Q: The target is PilH, a probable type IV pilus response regulatory protein from Gammaproteobacteria: MARILLIEDSPTDRAVFTQWLQKAGYEVLAVDNAEDGLKLAREQLPNLILMDVVLPGMSGFQATRALSRDEATRHIPVLIISTKNMEADRVWGMRQGATDYIVKPPREDELIARVNQLVG

The starting binder is a nanobody: EVQLVESGGRLVRTGGSLRLSCAASGFTSSINVMGWFRQAPGKEREVVAAIDTDGDDTKHADFVKGRFTISRDNAKNTVYLQMNSLKPEDTAVYYCAAYVYYRRGIAGVLEDYWGQGTQVTVSS

Where do they meet?

A: The site centres on the target helix from P11 to K23, extending to the strand around A30 and a second helix bearing D36, K39 and L40. The nanobody approaches mainly through CDR2 and CDR3. Numbering is sequential along each chain and follows no antibody scheme. All structures and outcomes here are computer predictions rather than measurements.

Q: With the start as the working design, what does L110S do?

A: The binder's L110, in CDR3, rests against target T18. The swap is predicted to be deleterious. Serine only grazes T18, probably because it is too short to cover that part of the helix, so leucine stays.

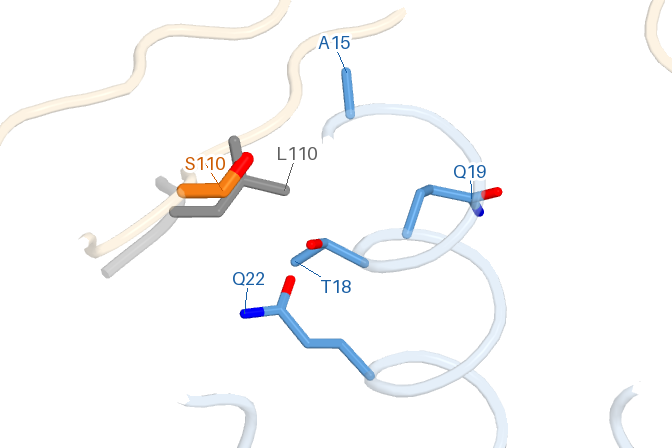
L110S beside target A15, T18, Q19 and Q22, with the old side chain gray, the new one orange and target residues blue. Only one of the repeated predictions is pictured each time, with dashes for its possible hydrogen bonds; the text goes by what most predictions agree on, which may be fewer bonds.

Q: What about V33M in CDR1?

A: Valine sits against target P11, T12 and A15. Methionine is far inferior by the score. The model finds no reliable placement for this design, perhaps because the longer side chain crowds the start of the helix.

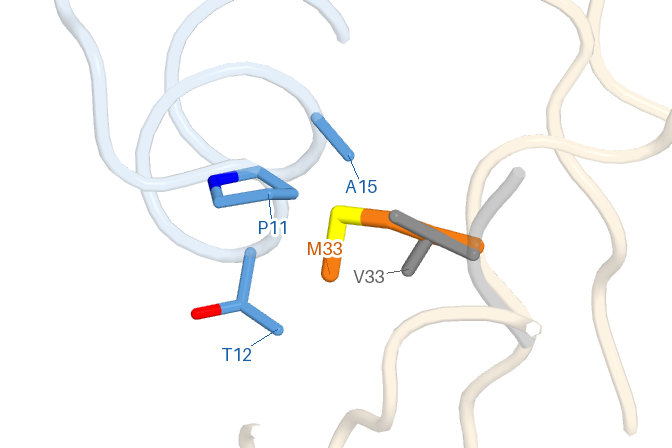
V33M laid onto the working design's pose, with target P11, T12 and A15.

Q: How does I106G fare?

A: This CDR3 isoleucine lies against target D36, K39 and L40. The swap is predicted to be severely damaging, and no dependable complex emerges. Having no side chain, glycine presumably gives up that packing and loosens the loop.

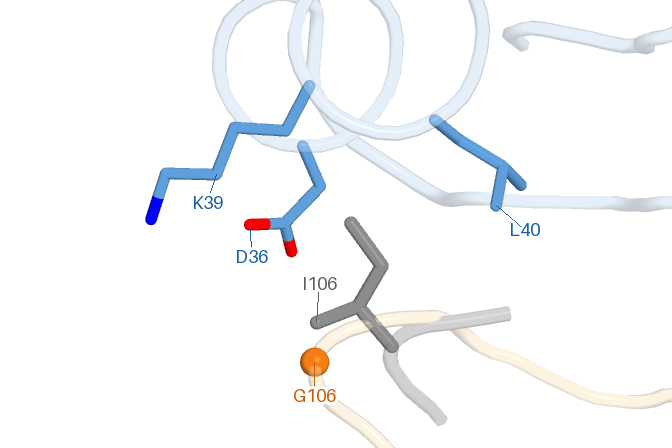
I106G with target D36, K39 and L40.

Q: And K59S in CDR2?

A: The lysine forms a salt bridge with target D13 and leans on V16. Serine is predicted to be strongly deleterious. Its contacts are uncertain, but a short, uncharged side chain cannot replace the salt bridge, which may explain the loss.

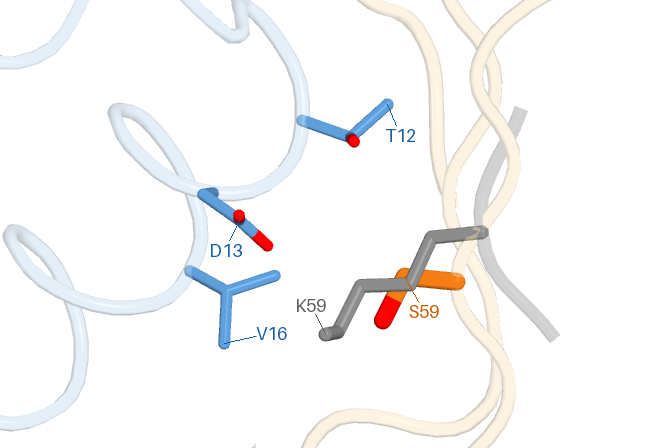
K59S near target T12, D13 and V16.

Q: What happens with V33I?

A: The binder still has valine against target P11, T12 and A15. Isoleucine is predicted to be highly damaging, and the docking becomes uncertain. It adds just one carbon, so together with methionine it suggests there is little room here.

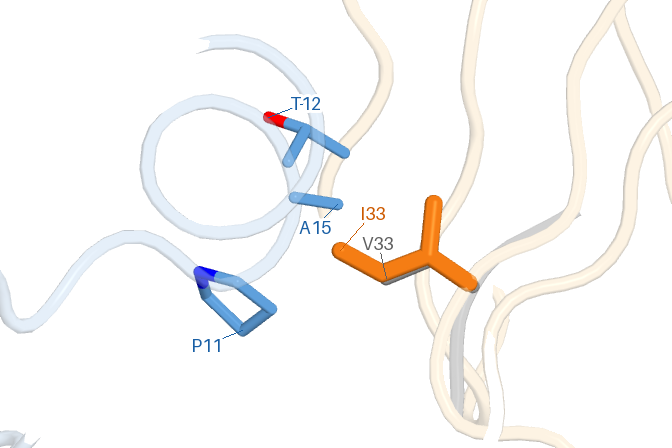
V33I overlaid on the working design's pose, beside target P11, T12 and A15.

Q: What does Y101F change?

A: This CDR3 tyrosine lies against target R14, hydrogen bonding to it and to the backbone of R14 and A15. The swap is predicted to be beneficial and enters the working design. Phenylalanine packs against R14, A15 and T18, while binder K59 loses contact with target V16. The ring may settle better on the helix without a hydroxyl to accommodate, even at the cost of hydrogen bonds.

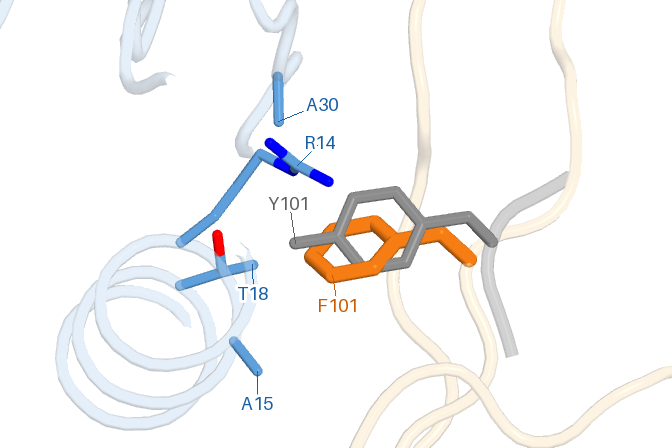
Y101F among target R14, A15, T18 and A30.

Q: And V109I, further along CDR3?

A: Valine only brushes V28 and L29 on the target strand. Isoleucine is superior by the score and is carried forward with Y101F. It touches the same residues just as lightly, so the contacts do not explain the gain.

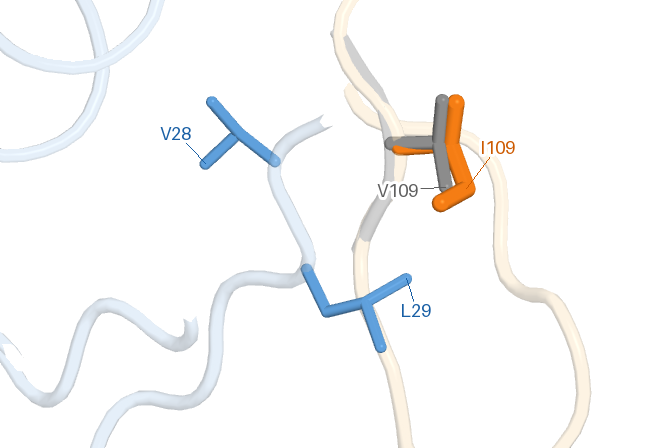
V109I beside target V28 and L29.

Q: How does F101D compare?

A: In the working design, binder F101 meets target R14, A15, T18 and A30. Aspartate is predicted to be very damaging. It keeps only a faint contact with R14, and binder L110 shifts from target Q19 to A15. A negative charge near the arginine apparently cannot make up for the ring's broad surface.

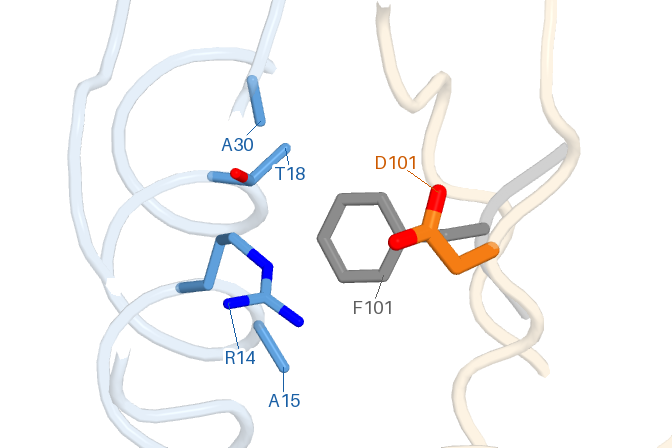
F101D with target R14, A15, T18 and A30.

Q: What about K59E?

A: The binder's lysine pairs with target D13 and, in the current working design, again touches V16. Glutamate is far inferior by the score, with no trustworthy bound arrangement. It probably repels D13, and the serine design suggests that simply losing the lysine is already costly.

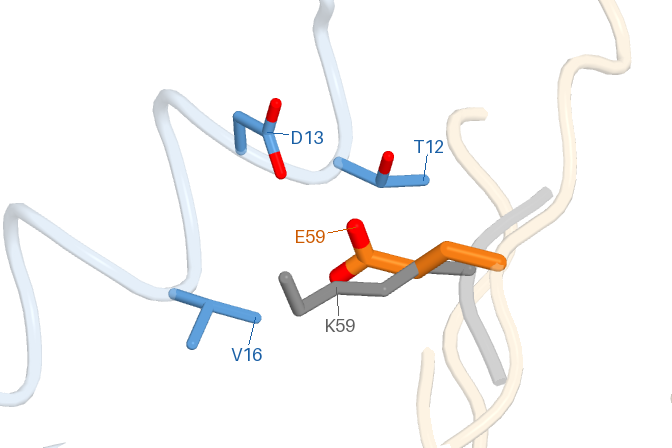
K59E laid onto the working design's pose, near target T12, D13 and V16.

Q: What is the prediction for L110N?

A: Leucine now contacts target T18 and Q19. Asparagine is predicted to be strongly deleterious. It hydrogen bonds to the backbone of target R14, and binder R103 gains salt bridges with target D32 and D36. However, binder Y99 loses target Q19, and binder F101 loses target A15 and T18. The new polar contacts seem a poor exchange for packing along the helix.

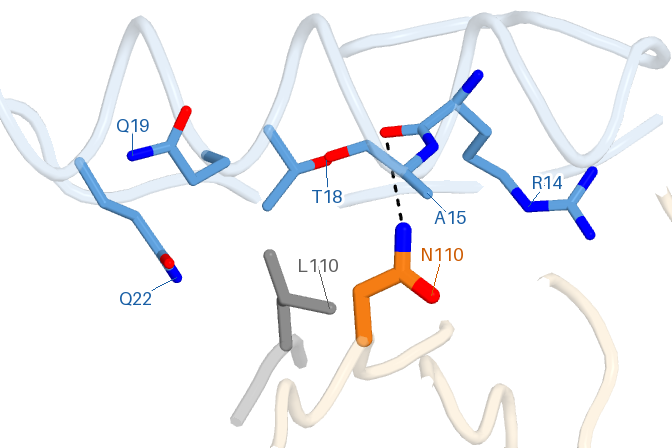
L110N with target R14, A15, T18, Q19 and Q22.

Q: And D52Y in CDR2?

A: The aspartate sits against target P11. Tyrosine is predicted to be severely damaging. The model cannot place this design with confidence, possibly because the ring is too bulky for the tip of the helix.

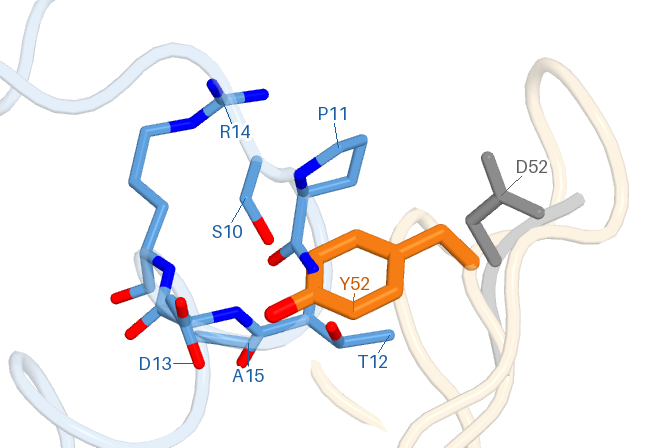
D52Y overlaid on the working design's pose, beside target S10 through A15.

Q: How does I106A do?

A: The isoleucine spans target D36, K39 and L40. By the score, alanine is much inferior, and the binding mode is left unresolved. Since alanine is less flexible than glycine, missing side-chain bulk is the likelier common cause.

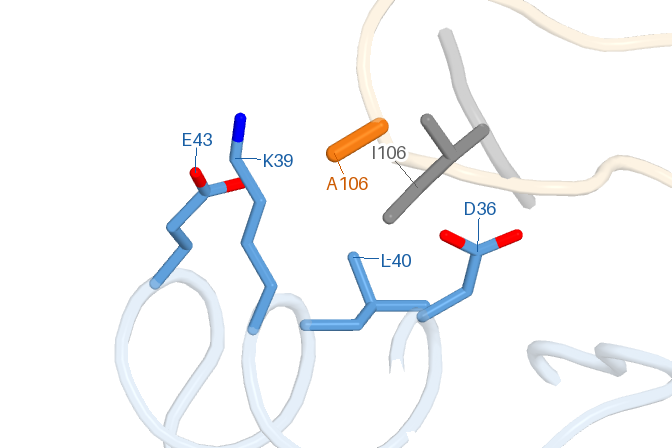
I106A near target D36, K39, L40 and E43.

Q: What about F101H?

A: Phenylalanine covers target R14, A15, T18 and A30. Histidine is predicted to be highly deleterious and yields no convincing complex. Its ring is smaller and more polar, which suggests that being aromatic is not enough here.

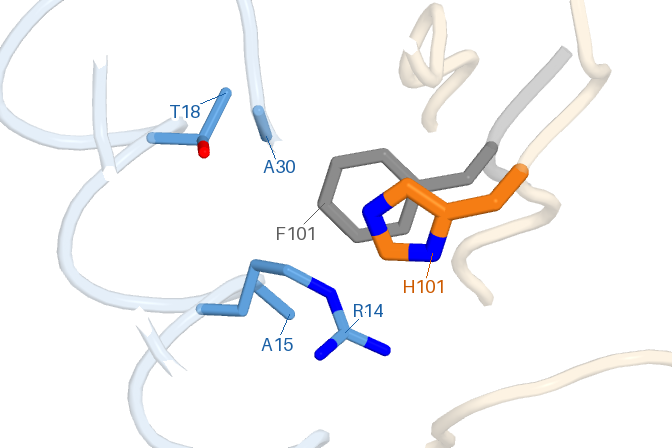
F101H among target R14, A15, T18 and A30.

Q: What does G108I do?

A: This CDR3 glycine makes a backbone-to-backbone hydrogen bond with target A30. The swap is predicted to be neutral, and the working design keeps glycine. Isoleucine preserves the bond and adds packing against target R14, A30, V31 and D32. Elsewhere, binder V47 and F101 reach target V16 and P11, respectively, and binder R103 forms a salt bridge with target D32. Meanwhile binder Y99, F101 and A107 lose target Q19, T18 and L29, respectively, so gains and losses may cancel.

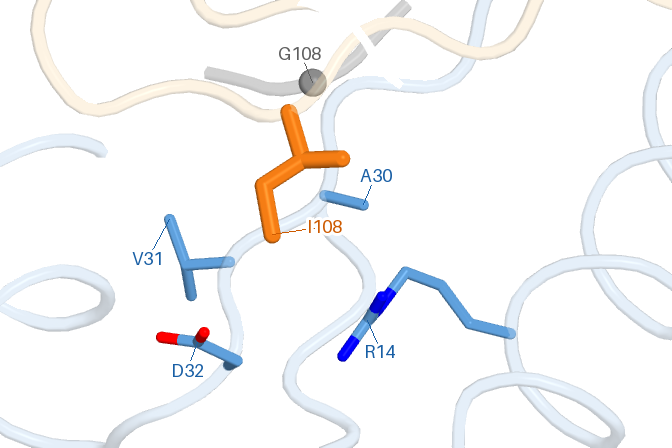
G108I with target R14, A30, V31 and D32.

Q: And Y99H?

A: This CDR3 tyrosine rests on target A15 and Q19. Histidine is far inferior by the score. Its contacts cannot be assigned reliably, but the smaller polar ring may cover the helix poorly.

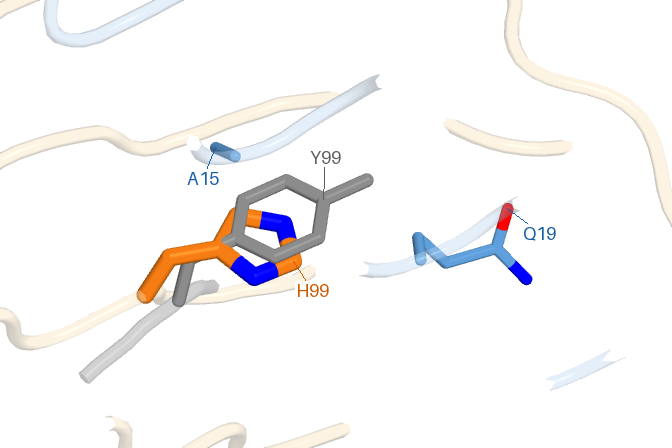
Y99H beside target A15 and Q19.

Q: How does I106Q fare?

A: Isoleucine still lies across target D36, K39 and L40. Glutamine is predicted to be very damaging, leaving the nanobody's placement in doubt. Taken with glycine and alanine, this suggests the patch needs bulk that is also nonpolar, to match L40 and the hydrocarbon stem of K39.

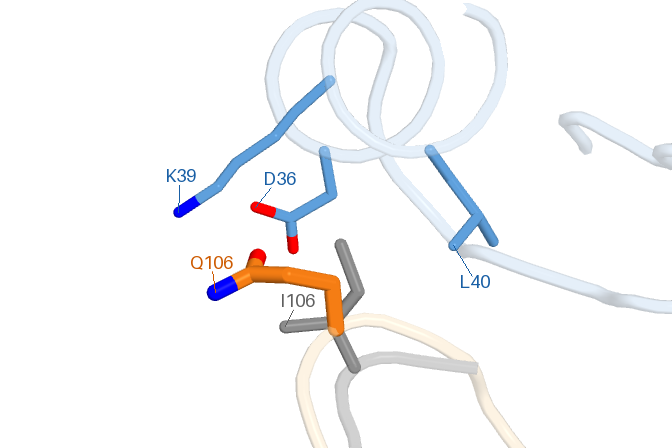
I106Q with target D36, K39 and L40.

Q: What about Y99F?

A: The tyrosine contacts target A15 and Q19. Phenylalanine is predicted to be advantageous and joins the working design. It touches the same residues, so contacts alone do not explain the difference. Keeping the ring while dropping the hydroxyl may make it easier to bury, which would also fit the histidine result.

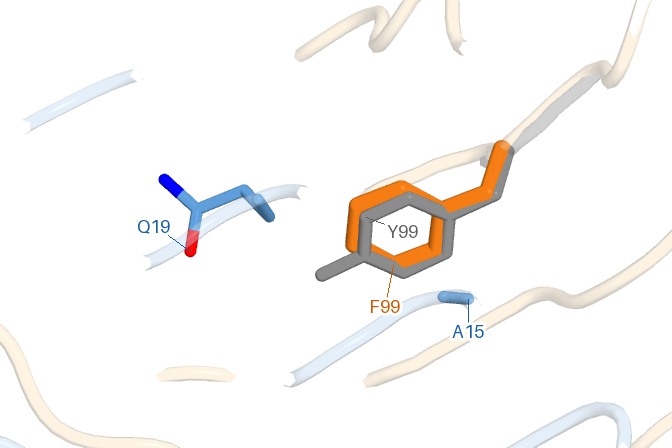
Y99F beside target A15 and Q19.

Q: Which design is best overall?

A: The one carrying Y99F/Y101F/V109I, which is far superior to the start by the score and has a confidently predicted interface: EVQLVESGGRLVRTGGSLRLSCAASGFTSSINVMGWFRQAPGKEREVVAAIDTDGDDTKHADFVKGRFTISRDNAKNTVYLQMNSLKPEDTAVYYCAAFVFYRRGIAGILEDYWGQGTQVTVSS

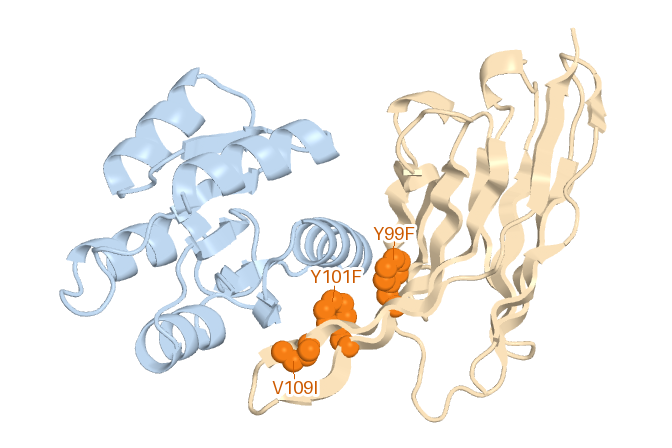
The whole complex, with the target pale blue, the binder pale orange and the Y99F/Y101F/V109I side chains as orange spheres.

Q: What does this target want from a binder?

A: The predictions favor nonpolar CDR3 side chains against both target helices. Binder F99, F101 and L110 cover target R14, A15, T18 and Q19, with phenylalanine preferred to tyrosine at both aromatic positions, while binder I106 covers the patch around target L40. Along the strand, isoleucine is favored over valine at binder 109, and 108 accepts glycine or isoleucine, both keeping the backbone bond to target A30.

Near the start of the main helix, they favor compact residues at binder V33 and D52, and a positive K59 facing target D13. Binder D57 hydrogen bonds to target S10 and T12, though no swap tests it. The predictions argue against enlarging binder 33 or 52, removing or reversing the charge at 59, and putting smaller or more polar side chains at 99, 101, 106 or 110.